# Side-chain swaps in a minibinder against a DUF4468 protein

The target is a DUF4468 domain-containing protein from Bacteroidota, possibly a single domain of it.

Target sequence: MRIKLTILAVMLFTTVMAQKQINLTPEIKATLPKGLNAFDDKENKESINKMLSHGILPEAYRLSVIDFAYKKDNIIVRFFVGKSEWPADYMEEKTPKYNKLDTRHIKNNSYLILDYRTKTKAYYKIEVNDVKRKNVVTIEIEYNVFVNEEKKKAQNLMNELLESLKFK

Starting binder: GLDSSDLTASPEEIRAWIERNAEAIRKASPEEVLEALRRLNRALKGNAEARFQLAAQLYRAHTGYGGSPEFERRFLEALLE

Here is the predicted structure of the unmutated complex.
């Protein structure tokens, strides 16, 4: 009896601790880092109301608040499914200053990573393309620009998320 | 036309319906798509993650990233209902 209860408790514990997988597209899967929780109904509605009050966002941001939005503490992770409107020339023209444009290699994939900030927020935006370039996913990680600990947490979330990506 | 009467069920069933009917959704009228969204909202009441993810999937099946600003506004307003 005790061994069976111990085995059951371990199985239940590991099930609760298992990281959630999500299908970003039919071809691209991600595993959510631990502690990322989906926006609830109130948070999503607030995001939609903000979009509506500020007019139509650029194409790359359309419906960004209703695709996939997650948070861990004050860090927000968003996934945008669709063709990216983030070429380098668009960024230079529409948001004339960004801090850094970088390319990283993780496993057999290369990722274009944009690091930029506003007065109060900082962002990592990563363009993720499928093998056939039929679907594009942009990952946005938003953190507080004034808190070094949040930058480190955002980098860790970014690295863990990119390492989890699986392509068909 | 688009028949959204099957939108009474689980997130997995709704996802399958969208995938199975992608061509019909693409060709559907705005009004047919908004009705499907409203059924999706009712079916997934209490499941915000699935509701918003599947709503986005429905929007993309219809518009293919070419939706008008007016239709996007109508869709977002219906999603708030």
């Amino acid at each position: 009896m005790r061994i069976k209860l111990t085995i059951l408790a371990v199985m239940l514990f590991t099930t609760v601790m298992a990281q959630k997988q999500i299908n970003l597209t039919p071809e691209i899967k991600a595993t959510l880092p631990k502690g990322l929780n989906a926006f609830d109904d109130k948070e999503n509605k607030e995001s939609i109301n903000k979009m509506l009050s500020h007019g139509i966002l650029p194409e790359a941001y359309r419906l960004s608040v209703i695709d996939f939005a997650y948070k861990k503490d004050n860090i927000i992770v968003r996934f945008f499914v669709g063709k990216s409107e983030w070429p380098a020339d668009y960024m230079e023209e529409k948001t004339p200053k960004y801090n850094k444009l970088d390319t990283r290699h993780i496993k057999n994939n290369s990722y274009l990573i944009l690091d930029y900030r506003t007065k109060t927020k900082a962002y990592y935006k990563i363009e993720v393309n499928d093998v056939k370039r039929k679907n594009v996913v942009t990952i946005e990680i938003e953190y507080n620009v004034f808190v070094n600990e949040e930058k480190k947490k955002a980098q860790n979330l970014m690295n863990e998320l990119l390492e989890s990506l699986k392509f068909k | 036309g688009l028949d959204s009467s099957d939108l009474t069920a689980s997130p997995e069933e709704i996802r399958a319906w969208i995938e199975r009917n992608a061509e019909a959704i693409r060709k559907a009228s705005p009004e047919e798509v908004l009705e499907a969204l409203r059924r999706l909202n009712r079916a997934l009441k209490g499941n915000a993650e699935a509701r918003f993810q599947l709503a986005a999937q429905l929007y993309r099946a219809h518009t293919g990233y070419g939706g008008s600003p007016e239709f996007e506004r109508r869709f977002l307003e219906a999603l708030l209902e």

All structures and outcomes here are model predictions, not experimental measurements.

## 1. E49Q, R51Y, Q53M, L76N

It seemed that the binder swaps E49Q, R51Y, Q53M and L76N left predicted affinity far below that of the starting design, which remained the baseline. The mutant had no reliable pose. In helix 3, E49 and R51 had formed salt bridges with target K20 and D41, and Q53 had hydrogen-bonded to target Y70. In helix 4, L76 had rested against target I48, L52 and L63. Removing charge pairs while putting polar asparagine on a hydrophobic patch was probably too much at once.

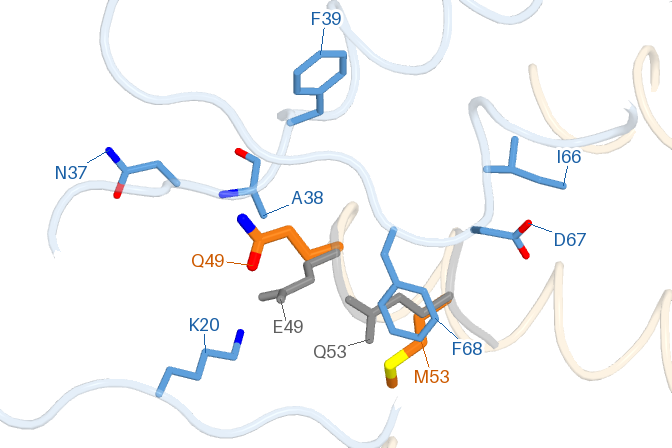
E49Q and Q53M laid onto the earlier pose near target K20, A38 and F68, with old side chains gray, new ones orange and target residues blue. Dashes in these pictures mark polar contacts in a single prediction; some don't hold up in repeat predictions, and the text doesn't count them.

## 2. R60Y

Predicted binding by the R60Y mutant surpassed that of the baseline, which it replaced. This helix 3 position traded a salt bridge with target D67 for ring contacts with target V81 and G82 and a hydrogen bond to target R133. The pose shifted, loosening some contacts but bringing binder R15 and Q57 to target N23. The gain may have come from this repositioning as much as from the tyrosine itself.

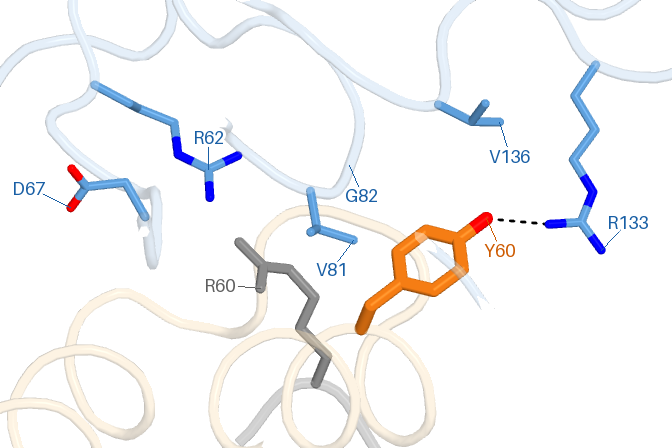
R60Y with target D67, V81, G82 and R133.

## 3. R15Y, E49R, R51N, G66E

When it came to R15Y, E49R, R51N and G66E, modelled binding got much worse, and the baseline stood. No dependable pose emerged. Binder R15 had touched target N23, and loop residue G66 had grazed target S64. Likelier culprits were E49R, which reversed the charge facing target K20, and R51N, which removed the charge facing target D41, but neither was tested alone.

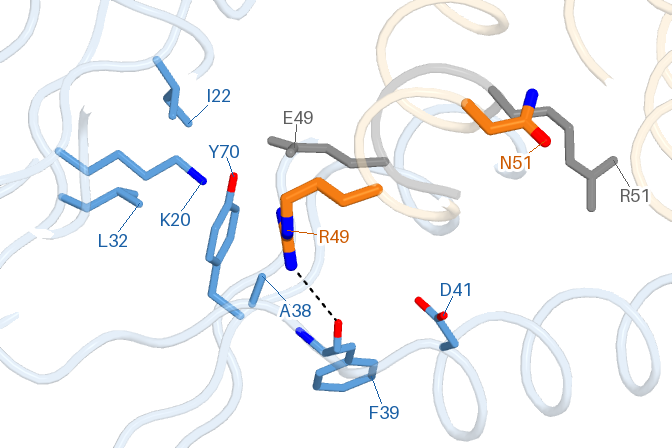
E49R and R51N with target K20, D41 and Y70.

## 4. Q57D

In the Q57D mutant, predicted recognition of the target was far poorer, so the baseline kept Q57. That helix 3 glutamine had hydrogen-bonded to the backbone of target N23. Aspartate is shorter and charged, and presumably could not stand in for it; the model no longer placed the binder with any certainty.

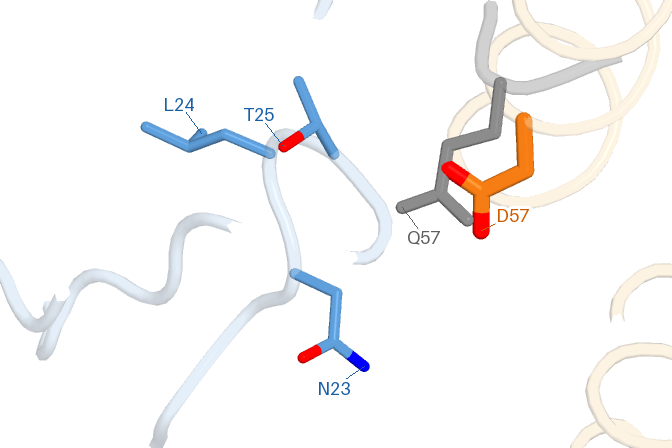
Q57D beside target N23, L24 and T25.

## 5. R51W, F52Y, Q53V, E72N

Together, R51W, F52Y, Q53V and E72N appeared to leave predicted affinity much lower, and were dropped. Binder R51 had paired with target D41, F52 had lain against target N44 and I48, Q53 had met target F68, and E72 had hydrogen-bonded to the backbone of target V65. Without a trustworthy pose, the damage could not be divided among the swaps.

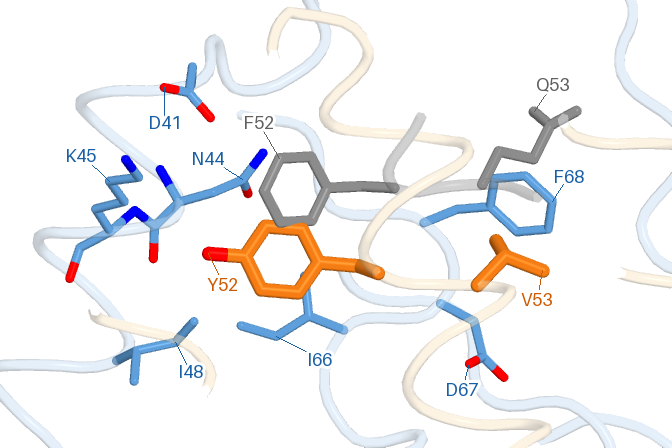
F52Y and Q53V with target N44, I48 and F68.

## 6. A48G, R51N, R73Q, E77D

Computed binding by the A48G, R51N, R73Q, E77D mutant trailed far behind that of the baseline, which stayed. Its placement was uncertain. Binder A48 had sat against target D40 and D41, and glycine both removes the contacting methyl group and tends to destabilize helices. R51N gave up the neighboring salt bridge, while R73Q and E77D shortened helix 4 side chains beside target L52. Any of these could have contributed.

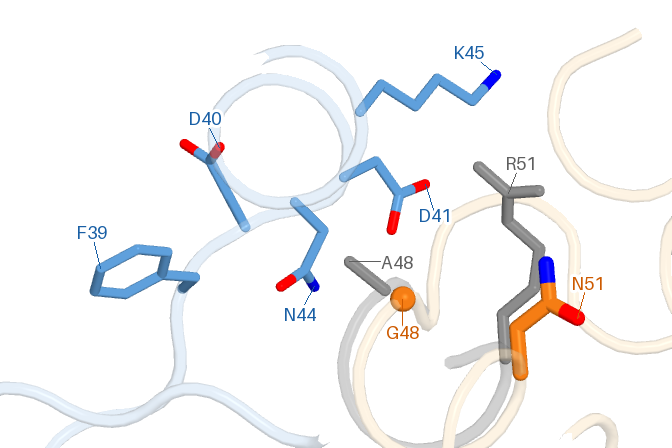
A48G and R51N near target D40, D41 and N44.

## 7. Q53R

With Q53R, predicted binding got better, and the mutant became the baseline. Arginine kept the glutamine's contact with target F68 and also reached target I22. Its long hydrocarbon stem plausibly covered enough nonpolar surface to outweigh the positive charge it brought near target K20.

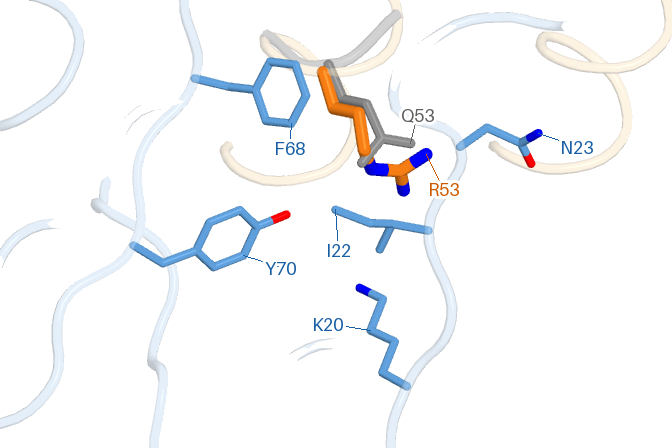
Q53R with target K20, I22 and F68.

## 8. A48Y, E49F, E72I, L80E

In the A48Y, E49F, E72I, L80E mutant, modelled recognition was much poorer, and the baseline was retained. No convincing pose was found. Tyrosine may have crowded target D40 and D41, and phenylalanine could not reproduce the polar bonds from binder E49 to target K20 and Y70. E72I altered a contact with target V65, while L80E put a charge where leucine had covered target I48.

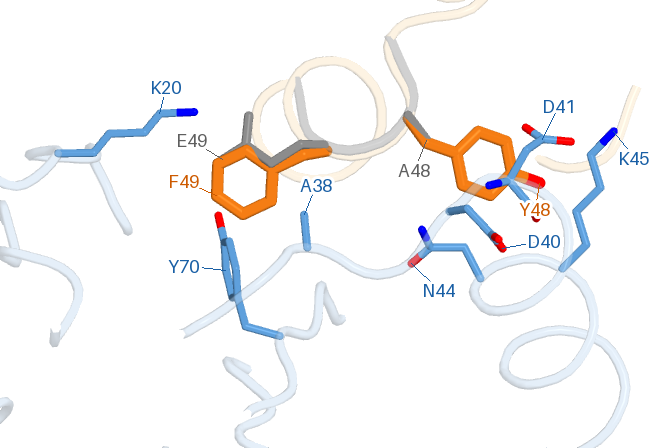
E49F and A48Y laid onto the earlier pose near target K20, D40, D41 and Y70.

## 9. Q57A

It seemed that Q57A left predicted affinity far lower, so the baseline was unchanged. The hydrogen bond to the backbone of target N23 vanished, and alanine made no lasting contact in its place. Since both a charged and a neutral shorter residue had fared badly, the position probably needed reach.

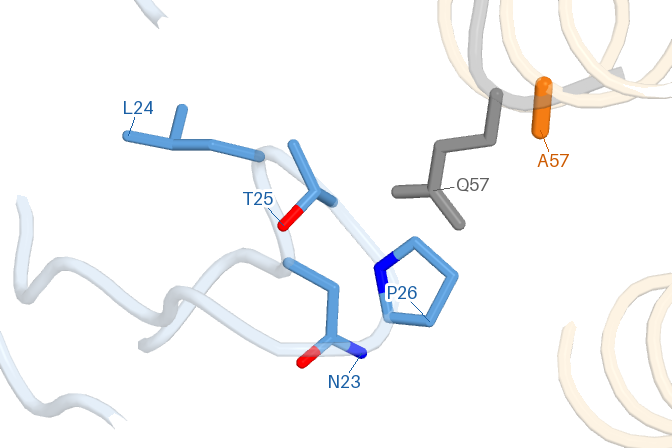
Q57A beside target N23, L24, T25 and P26.

## 10. E19Q, Q57V, Y59I, L76V

Expected binding by the E19Q, Q57V, Y59I, L76V mutant fell well short of the baseline's, and it was set aside. Binder Q19 and I59 preserved their predecessors' contacts with target P26 and I66, respectively. However, V57 lost the bond to target N23 and only brushed target L24, while V76 kept target I66 but lost I48 and L52. The valines, both short and poorly suited to helices, were the likeliest causes.

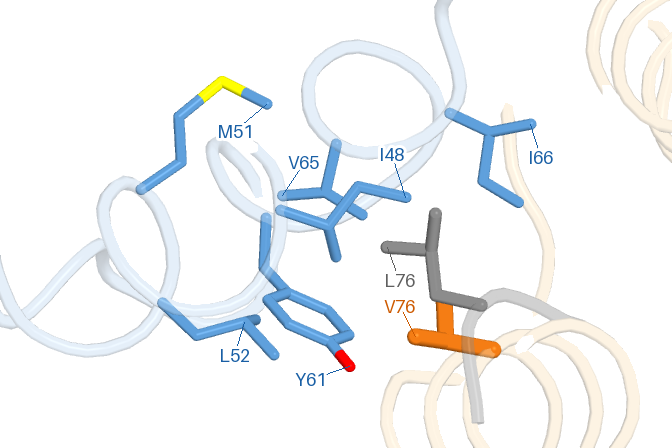
L76V with target I48, L52 and I66.

## 11. D6S, R15L, A48S, F52Q

When it came to D6S, R15L, A48S and F52Q, computed binding improved, and all were carried into the baseline. Binder loop position 6 stayed off the interface. In helix 1, L15 kept target N23 and added P26. S48 let go of target D40 but hydrogen-bonded to target N44, while Q52 exchanged target I48 for F68 and a hydrogen bond to the backbone of target D67. Polar side chains seemed to suit this partly polar surface, though no swap could be credited individually.

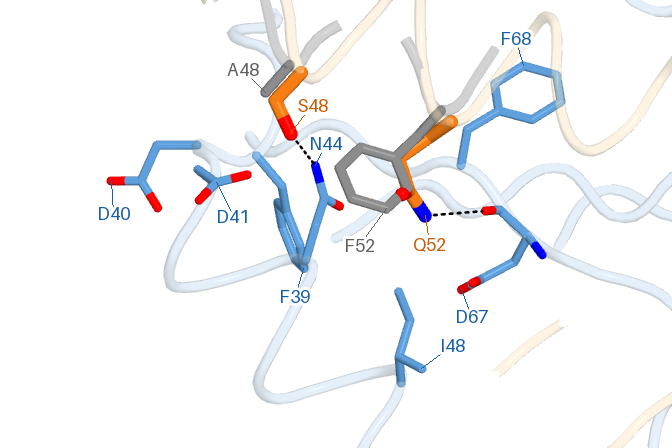
F52Q and A48S with target D41, N44, D67 and F68.

## 12. R51K, Q57F, E72Q, A78V

In the R51K, Q57F, E72Q, A78V mutant, predicted recognition was better, making it the next baseline. Binder F57 gave up the glutamine's hydrogen bond but spread across target N23, L24, T25, P26, F68 and V81. Q72 turned glancing contacts into hydrogen bonds with the backbone of target L63 and S64, and V78 made no steady contact.

The salt bridges from binder positions 49 and 51 to target K20 and D41 both disappeared, so neither was indispensable here. The ring and the new hydrogen bonds plausibly compensated, but their effects were not separated.

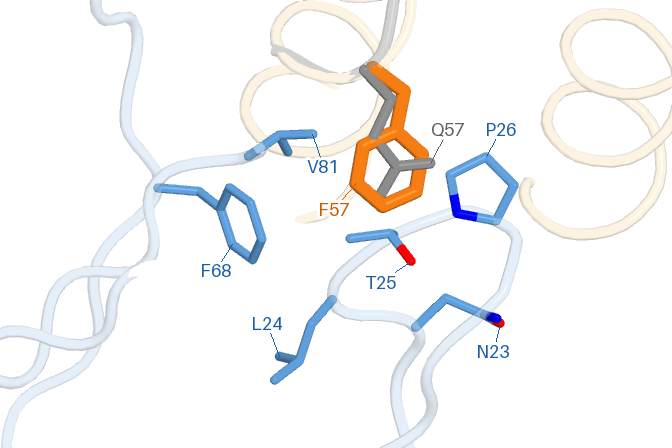
Q57F, with the old binder laid onto the new pose, among target N23, L24, P26, F68 and V81.

## 13. T8L

T8L seemed to leave predicted affinity about where it was, and the baseline kept threonine. Neither residue at this binder loop position engaged the target consistently, so leucine's extra hydrophobic surface presumably went unused.

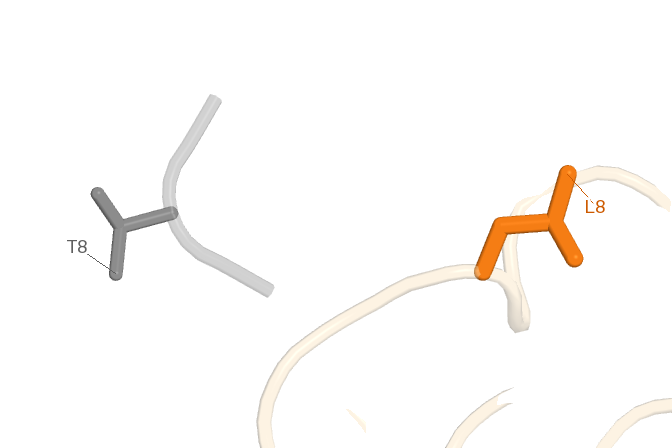
T8L, with the old binder laid onto the new pose and no target residue near enough to draw.

## 14. Q72W

Modelled binding by the Q72W mutant resembled that of the baseline, so glutamine stayed. Tryptophan left target L63 and S64 to lie against target M51, V65 and I66, hydrogen-bonding to the V65 backbone. The two sets of contacts were apparently of similar value.

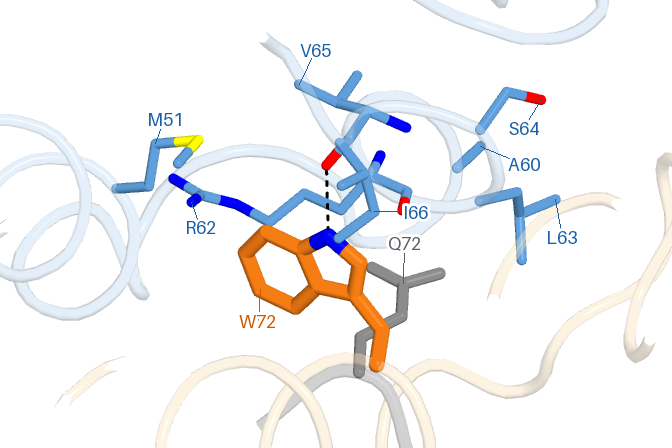
Q72W with target M51, L63, S64, V65 and I66.

## 15. E35D, R39E, A43F, L79Y

With E35D, R39E, A43F and L79Y, predicted binding got much worse, and the baseline stood. In helix 4, Y79 kept leucine's contact with target I48, added target I66 and hydrogen-bonded to target N44. Yet the pose shifted, and binder S48 and Q52 both lost N44, suggesting that tyrosine had displaced them. The other swaps lay in helix 2, away from the target, and may instead have disturbed the binder's fold.

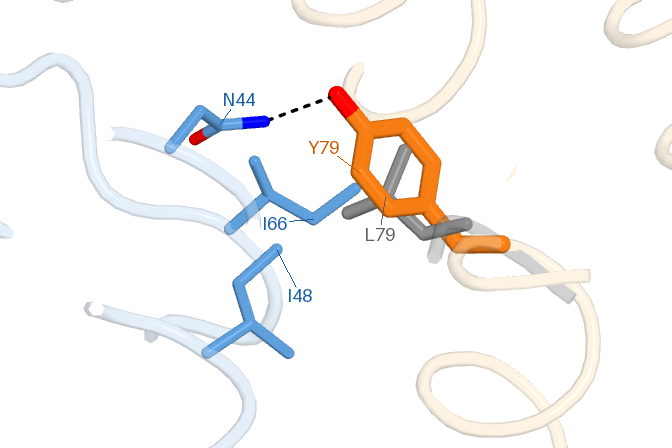
L79Y with target N44, I48 and I66.

## The best design

The best design was mutant 12, predicted to bind far better than the start. It carried D6S, R15L, A48S, R51K, F52Q, Q53R, Q57F, R60Y, E72Q and A78V.

Final binder: GLDSSSLTASPEEILAWIERNAEAIRKASPEEVLEALRRLNRALKGNSEAKQRLAAFLYYAHTGYGGSPEFQRRFLEVLLE

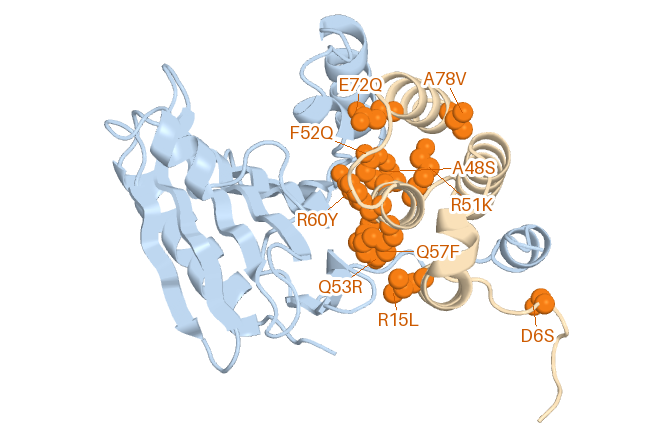
The final complex, with the target pale blue, the binder pale orange and side chains that differ from the start as orange spheres.

## What the target wants

The predictions favored an interface carried by binder helices 3 and 4. Single swaps supported tyrosine at 60, against target V81, and arginine at 53, against target F68. Position 57 needed reach toward target N23 to P26, supplied by glutamine or, in the best design, phenylalanine.

Evidence from grouped swaps was less certain. It favored serine at 48 and glutamine at 52 around target N44, glutamate at 49 bonding to target Y70, and leucine at 15 against target P26. Leucines at 76, 79 and 80 covered the hydrophobic patch around target I48. Position 72 accepted glutamine or tryptophan, each bonding to the target's backbone. Binder Y59 and Y65 also contacted the target, near I66 and K83 to E85, respectively.

Above all, the predictions argued against short side chains at 57. More tentatively, they discouraged replacing E49, putting glycine or a bulky ring at 48, and exchanging the helix 4 leucines for smaller, polar or bulkier residues.